The target is an archaeal sulfurtransferase of the TusA family.

Target sequence: MPDRGEGFPRPTKTLDCIGLYCPEPVFRTREEISMVQVGQVLEVLADDPAFESDMRSWAKHSGHEVLSVEKVDGKFRFLIRRIM

Starting antibody Fv, numbered sequentially along each chain: VH: QVQLQQPGAELVKPGTSMKLSCKASGYTFTSHYMHWVKQRPGQGLEWIGMIYPEVGTAKYNENFKSKATLTVDKSSSTAYMQFSSLTSEDSAVYYCVRLYYDVLNLDVYFDYWGQGTTLTVSS VL: DIVLTQSPASLAVSLGQRATISCRASESVTSAGVSLLHWYQQKPGQPPKLLIFRGSILQSGIPVRFSGSGSRTDFTLTINPVEADDVATYYCHQARSSPTTFGSGTKLEIK

Modelled complex:
Amino acid sequence: MPDRGEGFPRPTKTLDCIGLYCPEPVFRTREEISMVQVGQVLEVLADDPAFESDMRSWAKHSGHEVLSVEKVDGKFRFLIRRIM
Amino acid sequence: QVQLQQPGAELVKPGTSMKLSCKASGYTFTSHYMHWVKQRPGQGLEWIGMIYPEVGTAKYNENFKSKATLTVDKSSSTAYMQFSSLTSEDSAVYYCVRLYYDVLNLDVYFDYWGQGTTLTVSS
Amino acid sequence: DIVLTQSPASLAVSLGQRATISCRASESVTSAGVSLLHWYQQKPGQPPKLLIFRGSILQSGIPVRFSGSGSRTDFTLTINPVEADDVATYYCHQARSSPTTFGSGTKLEIK
Repeated sequence: MPDRGEGFPRPTKTLDCIGLYCPEPVFRTREEISMVQVGQVLEVLADDPAFESDMRSWAKHSGHEVLSVEKVDGKFRFLIRRIM
Repeated sequence: QVQLQQPGAELVKPGTSMKLSCKASGYTFTSHYMHWVKQRPGQGLEWIGMIYPEVGTAKYNENFKSKATLTVDKSSSTAYMQFSSLTSEDSAVYYCVRLYYDVLNLDVYFDYWGQGTTLTVSS
Repeated sequence: DIVLTQSPASLAVSLGQRATISCRASESVTSAGVSLLHWYQQKPGQPPKLLIFRGSILQSGIPVRFSGSGSRTDFTLTINPVEADDVATYYCHQARSSPTTFGSGTKLEIK
């Protein structure tokens, strides 16, 4: 795995979903990714227990690129690049 | 085949605490959020909160944070809602309800409901 | 909180006629073409039962005389033709935003 944060583009925008629960974190991510430019990176923060699995499934189907995932004390930090 | 079993009625005194149960069968208990909904007589439906049984993480409607605590027992596939200090305003039917969730389709709805427990808080 | 306003509060319809029930959301429950707005039927003494999900999709086992339409803030449940078995209260439900909320309900009666 590449090192967290080093060598990755800086996120253009951060979406804070801490305290929200399914489906709201993924739903908001799907809306927000359409608002950054293709090639840009969205940072998403969440603590919903289903979030990592939801995001990986959605990113795979949509074709967006998951650059990194960190999980510390039940909190996730996702970096995702818009591809289309 | 999916069933959520709740006691039909409970009668309790004001100021006490009470734990309502919801026993699940016919599906993998840990793979679905369990929600709880209140319905006062002749009134609509009010969401209380939800719990994810795999890890026991719960979220609450702000109006119920000081009133209710949600827990699960994974070994018996049972969800619980515990009330703090009951008042007559807590008299209602309480439903447990399973969330059907598919992240790809954004299917997020209540597909199976318990029969409800009628809670009466009376002096 | 998203407030769901149903109209009418009660409705009396002759057997064989059309019933139309409205649900209006205080803000959009639709994004990117997906409506997180659902309809439930509750008969006296029973729990609610899912009829329609995502605004317009009929749940398995529900008769085709039930249908749903609408988007964003304005949604409609249609029952056509109304049968005696349809005496119930109908609720809309949004799952777009926390807290999830329900409409005030519409009671359907046969006249």

All structures and binding changes described here are computed predictions, not experimental observations.

What happens with heavy-chain Val55→Gly and light-chain Pro99→Phe? The variant ranks level with the starting design, which remains the template, the best design so far. Val55 in CDR-H2 only grazes target Pro49, as Pro99 in CDR-L3 does target Tyr21. Neither replacement keeps a steady contact, but there seems little to lose.

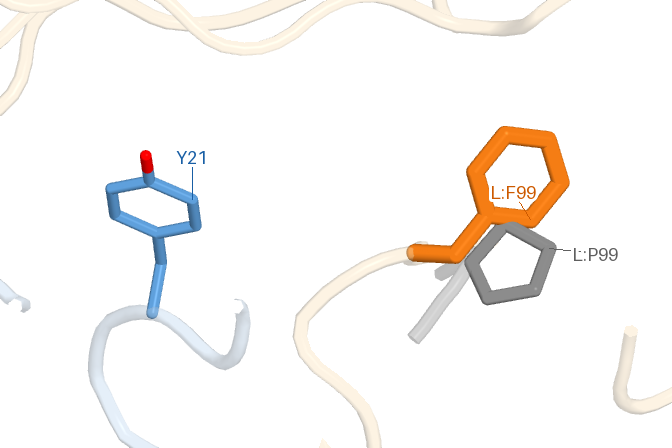
Light-chain Pro99→Phe beside target Tyr21, with the old side chain gray, the new one orange and the target blue. The close-ups each come from a single predicted structure, whose polar contacts are dashed; some don't hold up in repeat predictions, and the text doesn't count them.

How do heavy-chain Leu104→Ile and light-chain Arg96→Lys fare? The ranking hardly moves. In CDR-H3, isoleucine keeps leucine's contact with target His61 but leaves Ser57. In CDR-L3, lysine merely brushes target Glu24, giving up arginine's packing on Phe27 and salt bridge to Glu31 at no evident net cost.

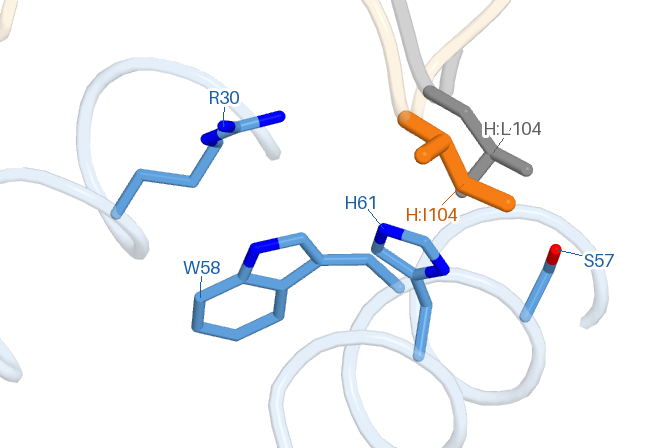
Heavy-chain Leu104→Ile with target Arg30, Ser57, Trp58 and His61.

What about heavy-chain Met50→Val with Leu104→Tyr? This variant roughly matches the template. The smaller valine in CDR-H2 still meets target Tyr21, and the new tyrosine rests against target His61, though not Ser57. Both sites appear to tolerate a change in size.

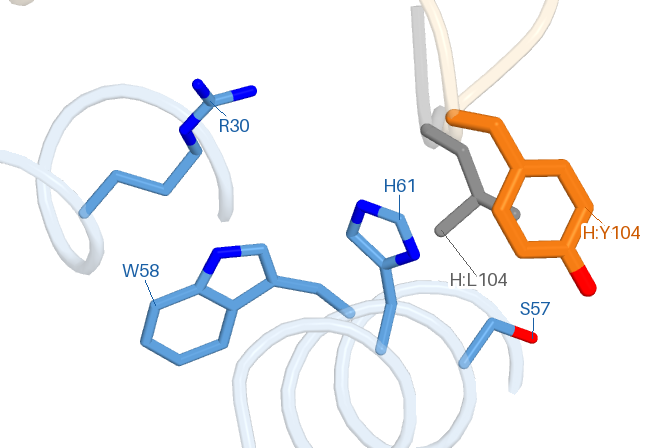
Heavy-chain Leu104→Tyr with target Arg30, Ser57, Trp58 and His61.

What do heavy-chain Tyr101→Pro and Val103→Tyr do? The pair ranks worse. Tyr101 lies against target Cys22 and Pro23 and hydrogen-bonds to Asp54, whereas proline makes no lasting contact. The new Tyr103 takes over those interactions but lacks valine's backbone hydrogen bond to target Arg30. Moving the ring along CDR-H3 may be a poor substitute for keeping it at 101.

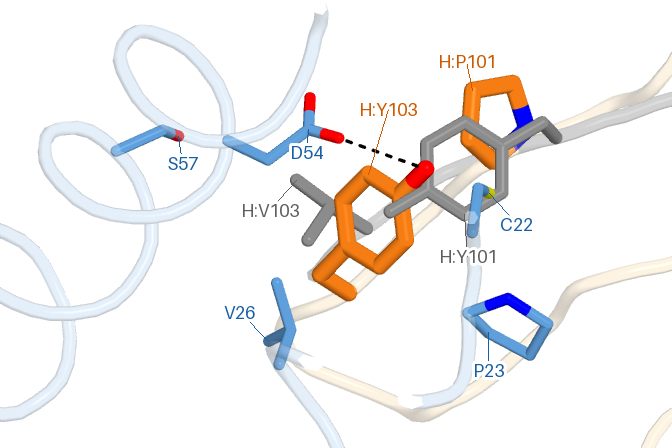
Heavy-chain Tyr101→Pro and Val103→Tyr with target Cys22, Pro23, Val26 and Asp54.

Where do heavy-chain Lys59→Glu and light-chain Leu36→Phe leave the design? It underperforms in silico. The edited residues, in CDR-H2 and CDR-L1, still touch target Tyr21 and Phe27 respectively. However, heavy-chain Trp47 and light-chain Ser98 lose their packing on target Tyr21, and the serine's backbone hydrogen bond to target Glu24 breaks. The cost may be indirect and cannot be assigned to either edit.

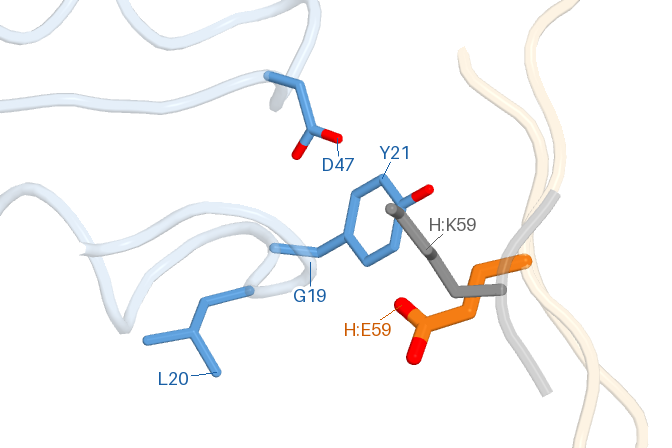
Heavy-chain Lys59→Glu with target Gly19, Leu20, Tyr21 and Asp47.

What if heavy-chain Leu104→Lys joins light-chain Ser97→Asn and Ser98→Leu? The ranking is essentially unchanged. Lysine stays against target His61 and adds a backbone hydrogen bond to Arg30. Light-chain Asn97, like serine, only skims target Glu24, while light-chain Leu98 loses the backbone bond to that glutamate and most contact with target Tyr21. Gains and losses may cancel.

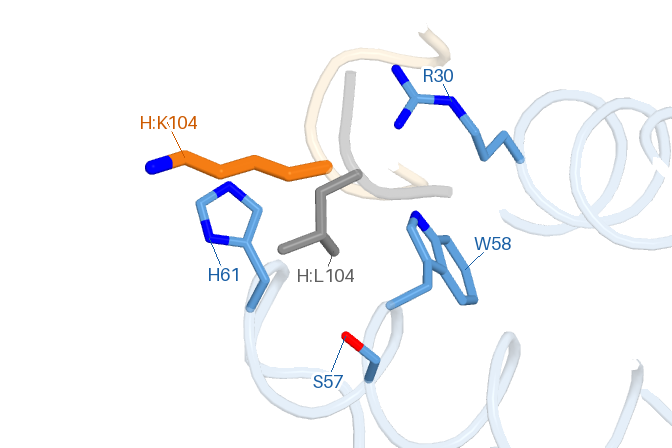
Heavy-chain Leu104→Lys with target Arg30, Ser57, Trp58 and His61.

How does light-chain Leu36→Phe do alongside Pro99→Ala? The variant keeps pace with the template. Phenylalanine meets target Phe27 as leucine does, and alanine drops a faint contact with target Tyr21. This suggests that Leu36→Phe alone does not explain the decline seen with heavy-chain Lys59→Glu.

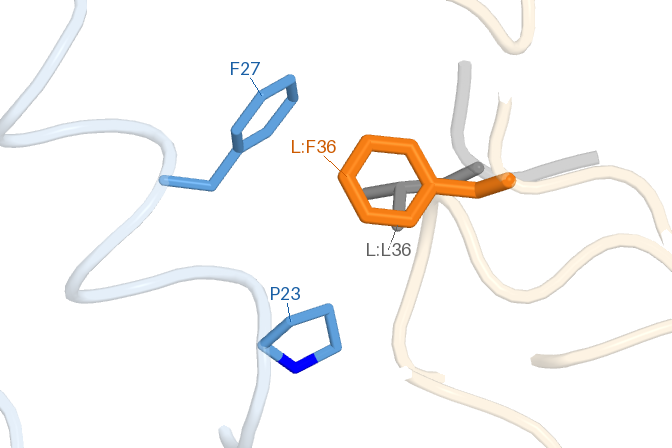
Light-chain Leu36→Phe with target Pro23 and Phe27.

What follows from heavy-chain Leu104→Glu and light-chain Pro99→Ile? There is no clear shift in rank. Glutamate both touches and hydrogen-bonds to target His61, while isoleucine finds no stable partner. Neighboring heavy-chain Val103 loses its backbone bond to target Arg30, perhaps offsetting the gain.

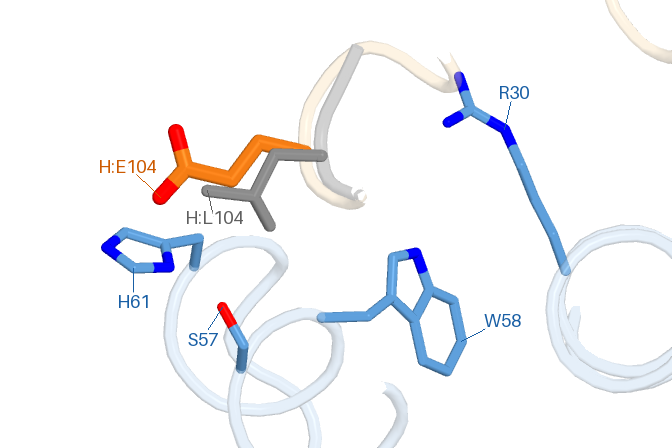
Heavy-chain Leu104→Glu with target Arg30, Ser57, Trp58 and His61.

How does light-chain Arg96→His with Ser97→Arg compare? It ranks about the same. Histidine gives up the salt bridge to target Glu31 and packing on Phe27. The new arginine pairs with target Glu24 but also approaches the positive Arg28, so the attraction probably comes with some repulsion.

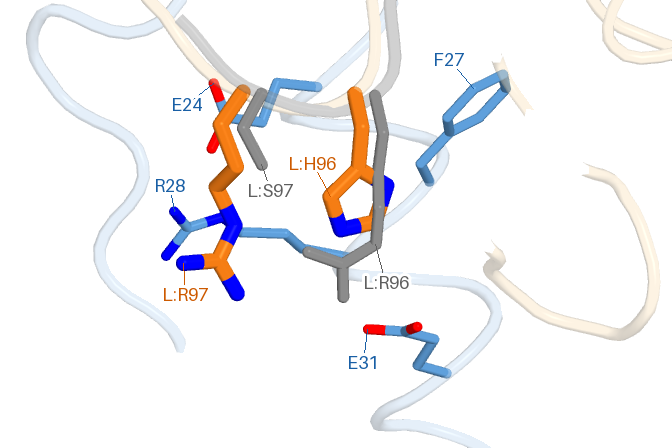
Light-chain Arg96→His and Ser97→Arg with target Glu24, Phe27, Arg28 and Glu31.

What comes of heavy-chain Tyr33→Asn and Leu104→Gln? The result is a near tie. In CDR-H1, asparagine loses tyrosine's hydrogen bond to target Asp48 and most contact with Cys22, but heavy-chain Tyr52 steps into both roles. Glutamine adds hydrogen bonds to target Arg30, Ser57 and His61, showing that extra polar contacts need not lift a variant's rank.

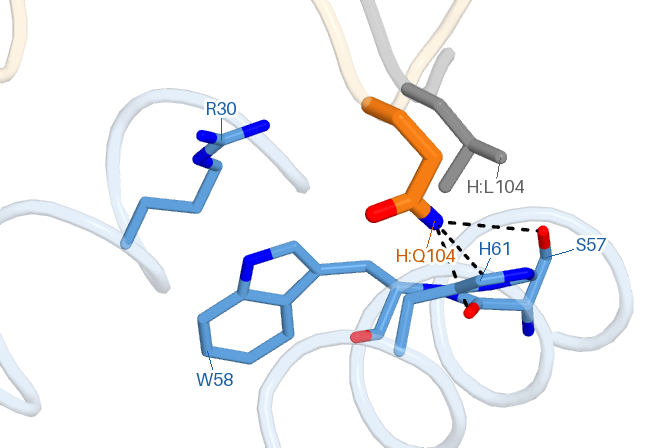
Heavy-chain Leu104→Gln with target Arg30, Ser57, Trp58 and His61.

What is the effect of heavy-chain Leu106→Pro with Val108→Leu? The variant ranks worse. In CDR-H3, position 106 still lies against target Phe27 and Arg30, and 108 against target Pro23, so the contacts do not explain the drop. Proline may constrain the loop, or leucine may crowd it.

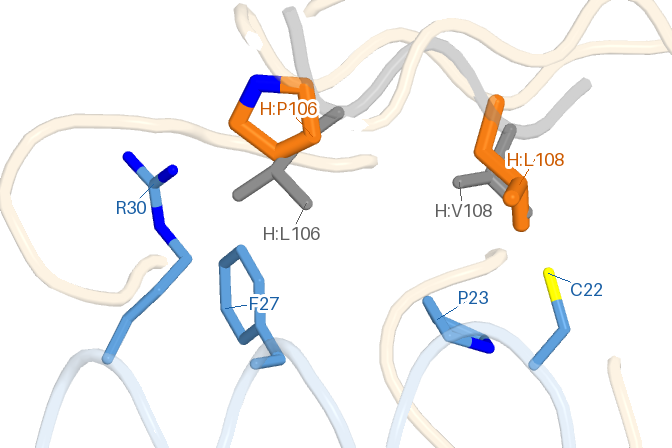
Heavy-chain Leu106→Pro and Val108→Leu with target Cys22, Pro23, Phe27 and Arg30.

How do heavy-chain Tyr101→Phe and Leu104→Ile fare with light-chain Val34→Ile? Together they outperform the starting design in silico, and the variant becomes the template. Without its hydroxyl, the ring at 101 loses the hydrogen bond to target Asp54 but keeps its packing and reaches target Val26. Heavy-chain Ile104 gains a backbone bond to target Arg30, and Ile34 in CDR-L1 begins to brush target Phe27 and Arg30. Since Leu104→Ile appears in an earlier neutral pair, the other edits are likelier contributors, though neither is isolated here.

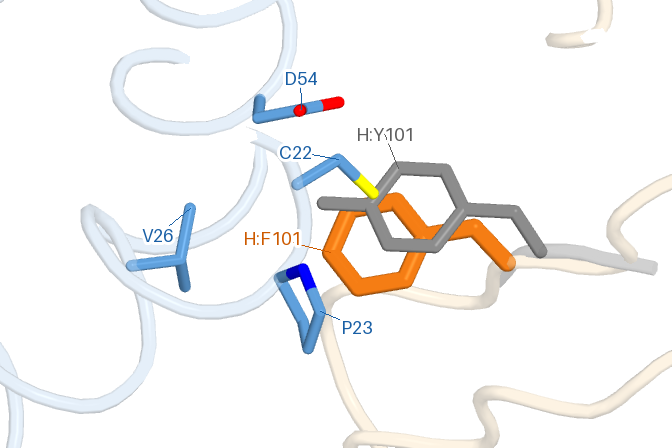
Heavy-chain Tyr101→Phe with target Cys22, Pro23, Val26 and Asp54.

What do heavy-chain Val103→Lys and light-chain Arg96→Asn do to this template? The variant ranks better, and both edits carry forward. Lysine leaves target Val26 and Arg30, forms a salt bridge with Asp54 and lies along Ser57 and Trp58. Its long hydrocarbon stem and positive tip plausibly suit an aromatic surface beside an acid. Asparagine surrenders target Phe27 and the Glu31 salt bridge, but removes a positive charge near target Arg28.

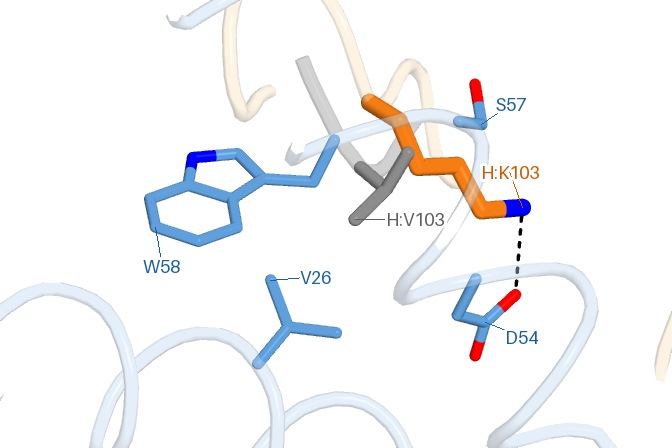
Heavy-chain Val103→Lys with target Val26, Asp54, Ser57 and Trp58.

What does heavy-chain Phe101→Tyr do on its own? It ranks far worse, so phenylalanine stays. The ring keeps target Cys22 and Asp54 but loses Pro23, Val26 and Phe27, and the original hydrogen bond does not return. With heavy-chain Lys103 now engaging target Asp54, the hydroxyl may bring no benefit while displacing the ring from a nonpolar patch.

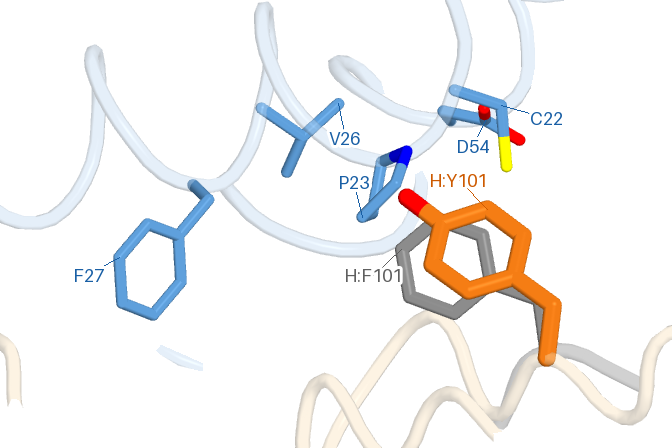
Heavy-chain Phe101→Tyr with target Cys22, Pro23, Val26, Phe27 and Asp54.

And light-chain Ala32→Leu alone? This edit outperforms the template in silico and is kept. The CDR-L1 residue retains its backbone bond to target Arg30 and its contact with Glu31, and the longer side chain now leans on that arginine too. Light-chain Asn96 also gains hydrogen bonds to target Arg28. Leucine probably helps by covering the nonpolar stems of charged helix residues.

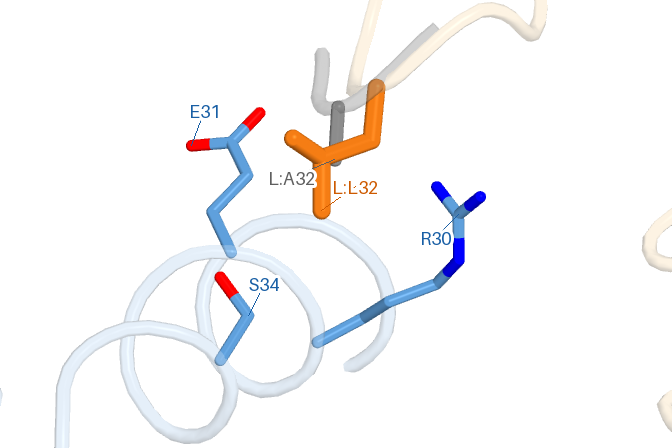
Light-chain Ala32→Leu with target Arg30, Glu31 and Ser34.

Where do heavy-chain Tyr52→Asp and Leu106→Phe land? They underperform in silico. In CDR-H2, the short aspartate keeps target Pro49 but loses Ala50. The new phenylalanine adds target Val26 to leucine's contacts with Phe27, Arg30 and Trp58, yet heavy-chain Phe101 loses that same valine. The rings may compete for space, or aspartate may suit its nonpolar neighbors poorly.

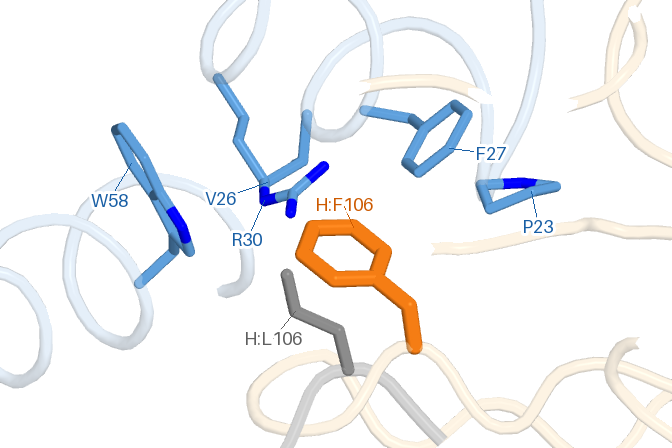
Heavy-chain Leu106→Phe with target Pro23, Val26, Phe27, Arg30 and Trp58.

What results from light-chain Asn96→Arg with Pro99→Tyr? The variant ranks better and becomes the template. Arginine restores the salt bridge to target Glu31, although asparagine's hydrogen bonds to Arg28 give way to a close like charge. Tyrosine lacks even proline's faint contact with target Tyr21. The salt bridge is a plausible cause, but an effect of tyrosine on the loop cannot be excluded.

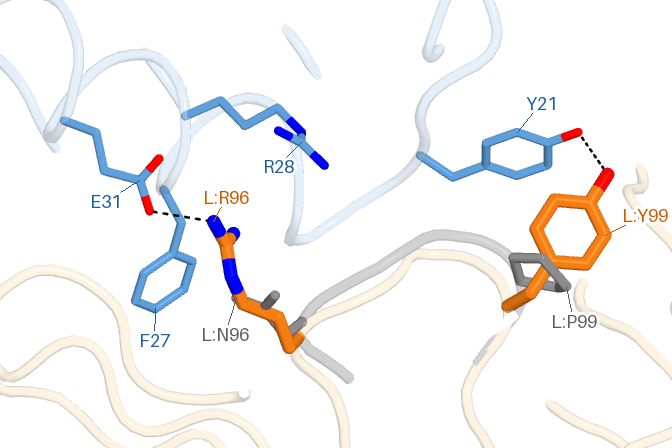
Light-chain Asn96→Arg and Pro99→Tyr with target Tyr21, Phe27, Arg28 and Glu31.

This variant is the best overall, ranking far better than the start, and its interface is predicted with confidence. It carries heavy-chain Tyr101→Phe, Val103→Lys and Leu104→Ile, plus light-chain Ala32→Leu, Val34→Ile and Pro99→Tyr, with light-chain Arg96 restored.

Final sequence: VH: QVQLQQPGAELVKPGTSMKLSCKASGYTFTSHYMHWVKQRPGQGLEWIGMIYPEVGTAKYNENFKSKATLTVDKSSSTAYMQFSSLTSEDSAVYYCVRLYFDKINLDVYFDYWGQGTTLTVSS VL: DIVLTQSPASLAVSLGQRATISCRASESVTSLGISLLHWYQQKPGQPPKLLIFRGSILQSGIPVRFSGSGSRTDFTLTINPVEADDVATYYCHQARSSYTTFGSGTKLEIK

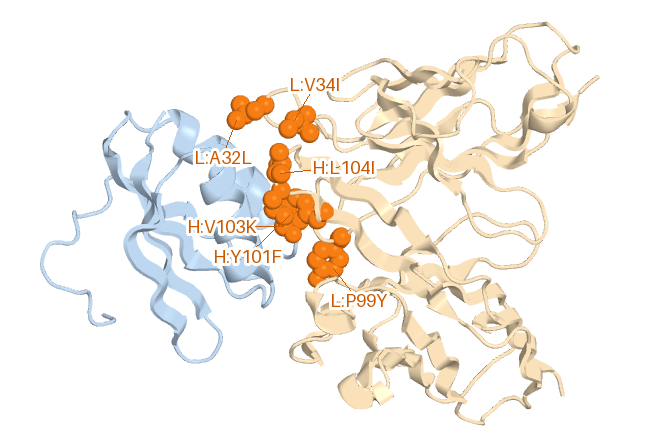
The final complex, with the target pale blue, the binder pale orange and side chains that differ from the start as orange spheres.

For this target, the predictions favor nonpolar cover over Pro23, Val26 and Phe27, flanked by salt bridges. The clearest preferences, each isolated by a single edit, are phenylalanine over tyrosine at heavy-chain 101 and leucine over alanine at light-chain 32, beside target Arg30 and Glu31. Heavy-chain Lys103 facing target Asp54 and light-chain Arg96 facing target Glu31 have support only from paired edits, and the arginine can be lost without a net penalty. Heavy-chain Leu106 and Val108 and light-chain Ile34 and Leu36 surround target Phe27, while heavy-chain Tyr33 and Tyr52 and light-chain Ser98 hold the target's loops. Heavy-chain 104 accepts nonpolar, polar and charged side chains against target His61.

The predictions argue against tyrosine at heavy-chain 101 once Lys103 is present. Less certainly, because these edits come in pairs, they disfavor proline at heavy-chain 101 or 106, acids at 52 or 59, aromatic rings at 103 or 106, and extra bulk at 108.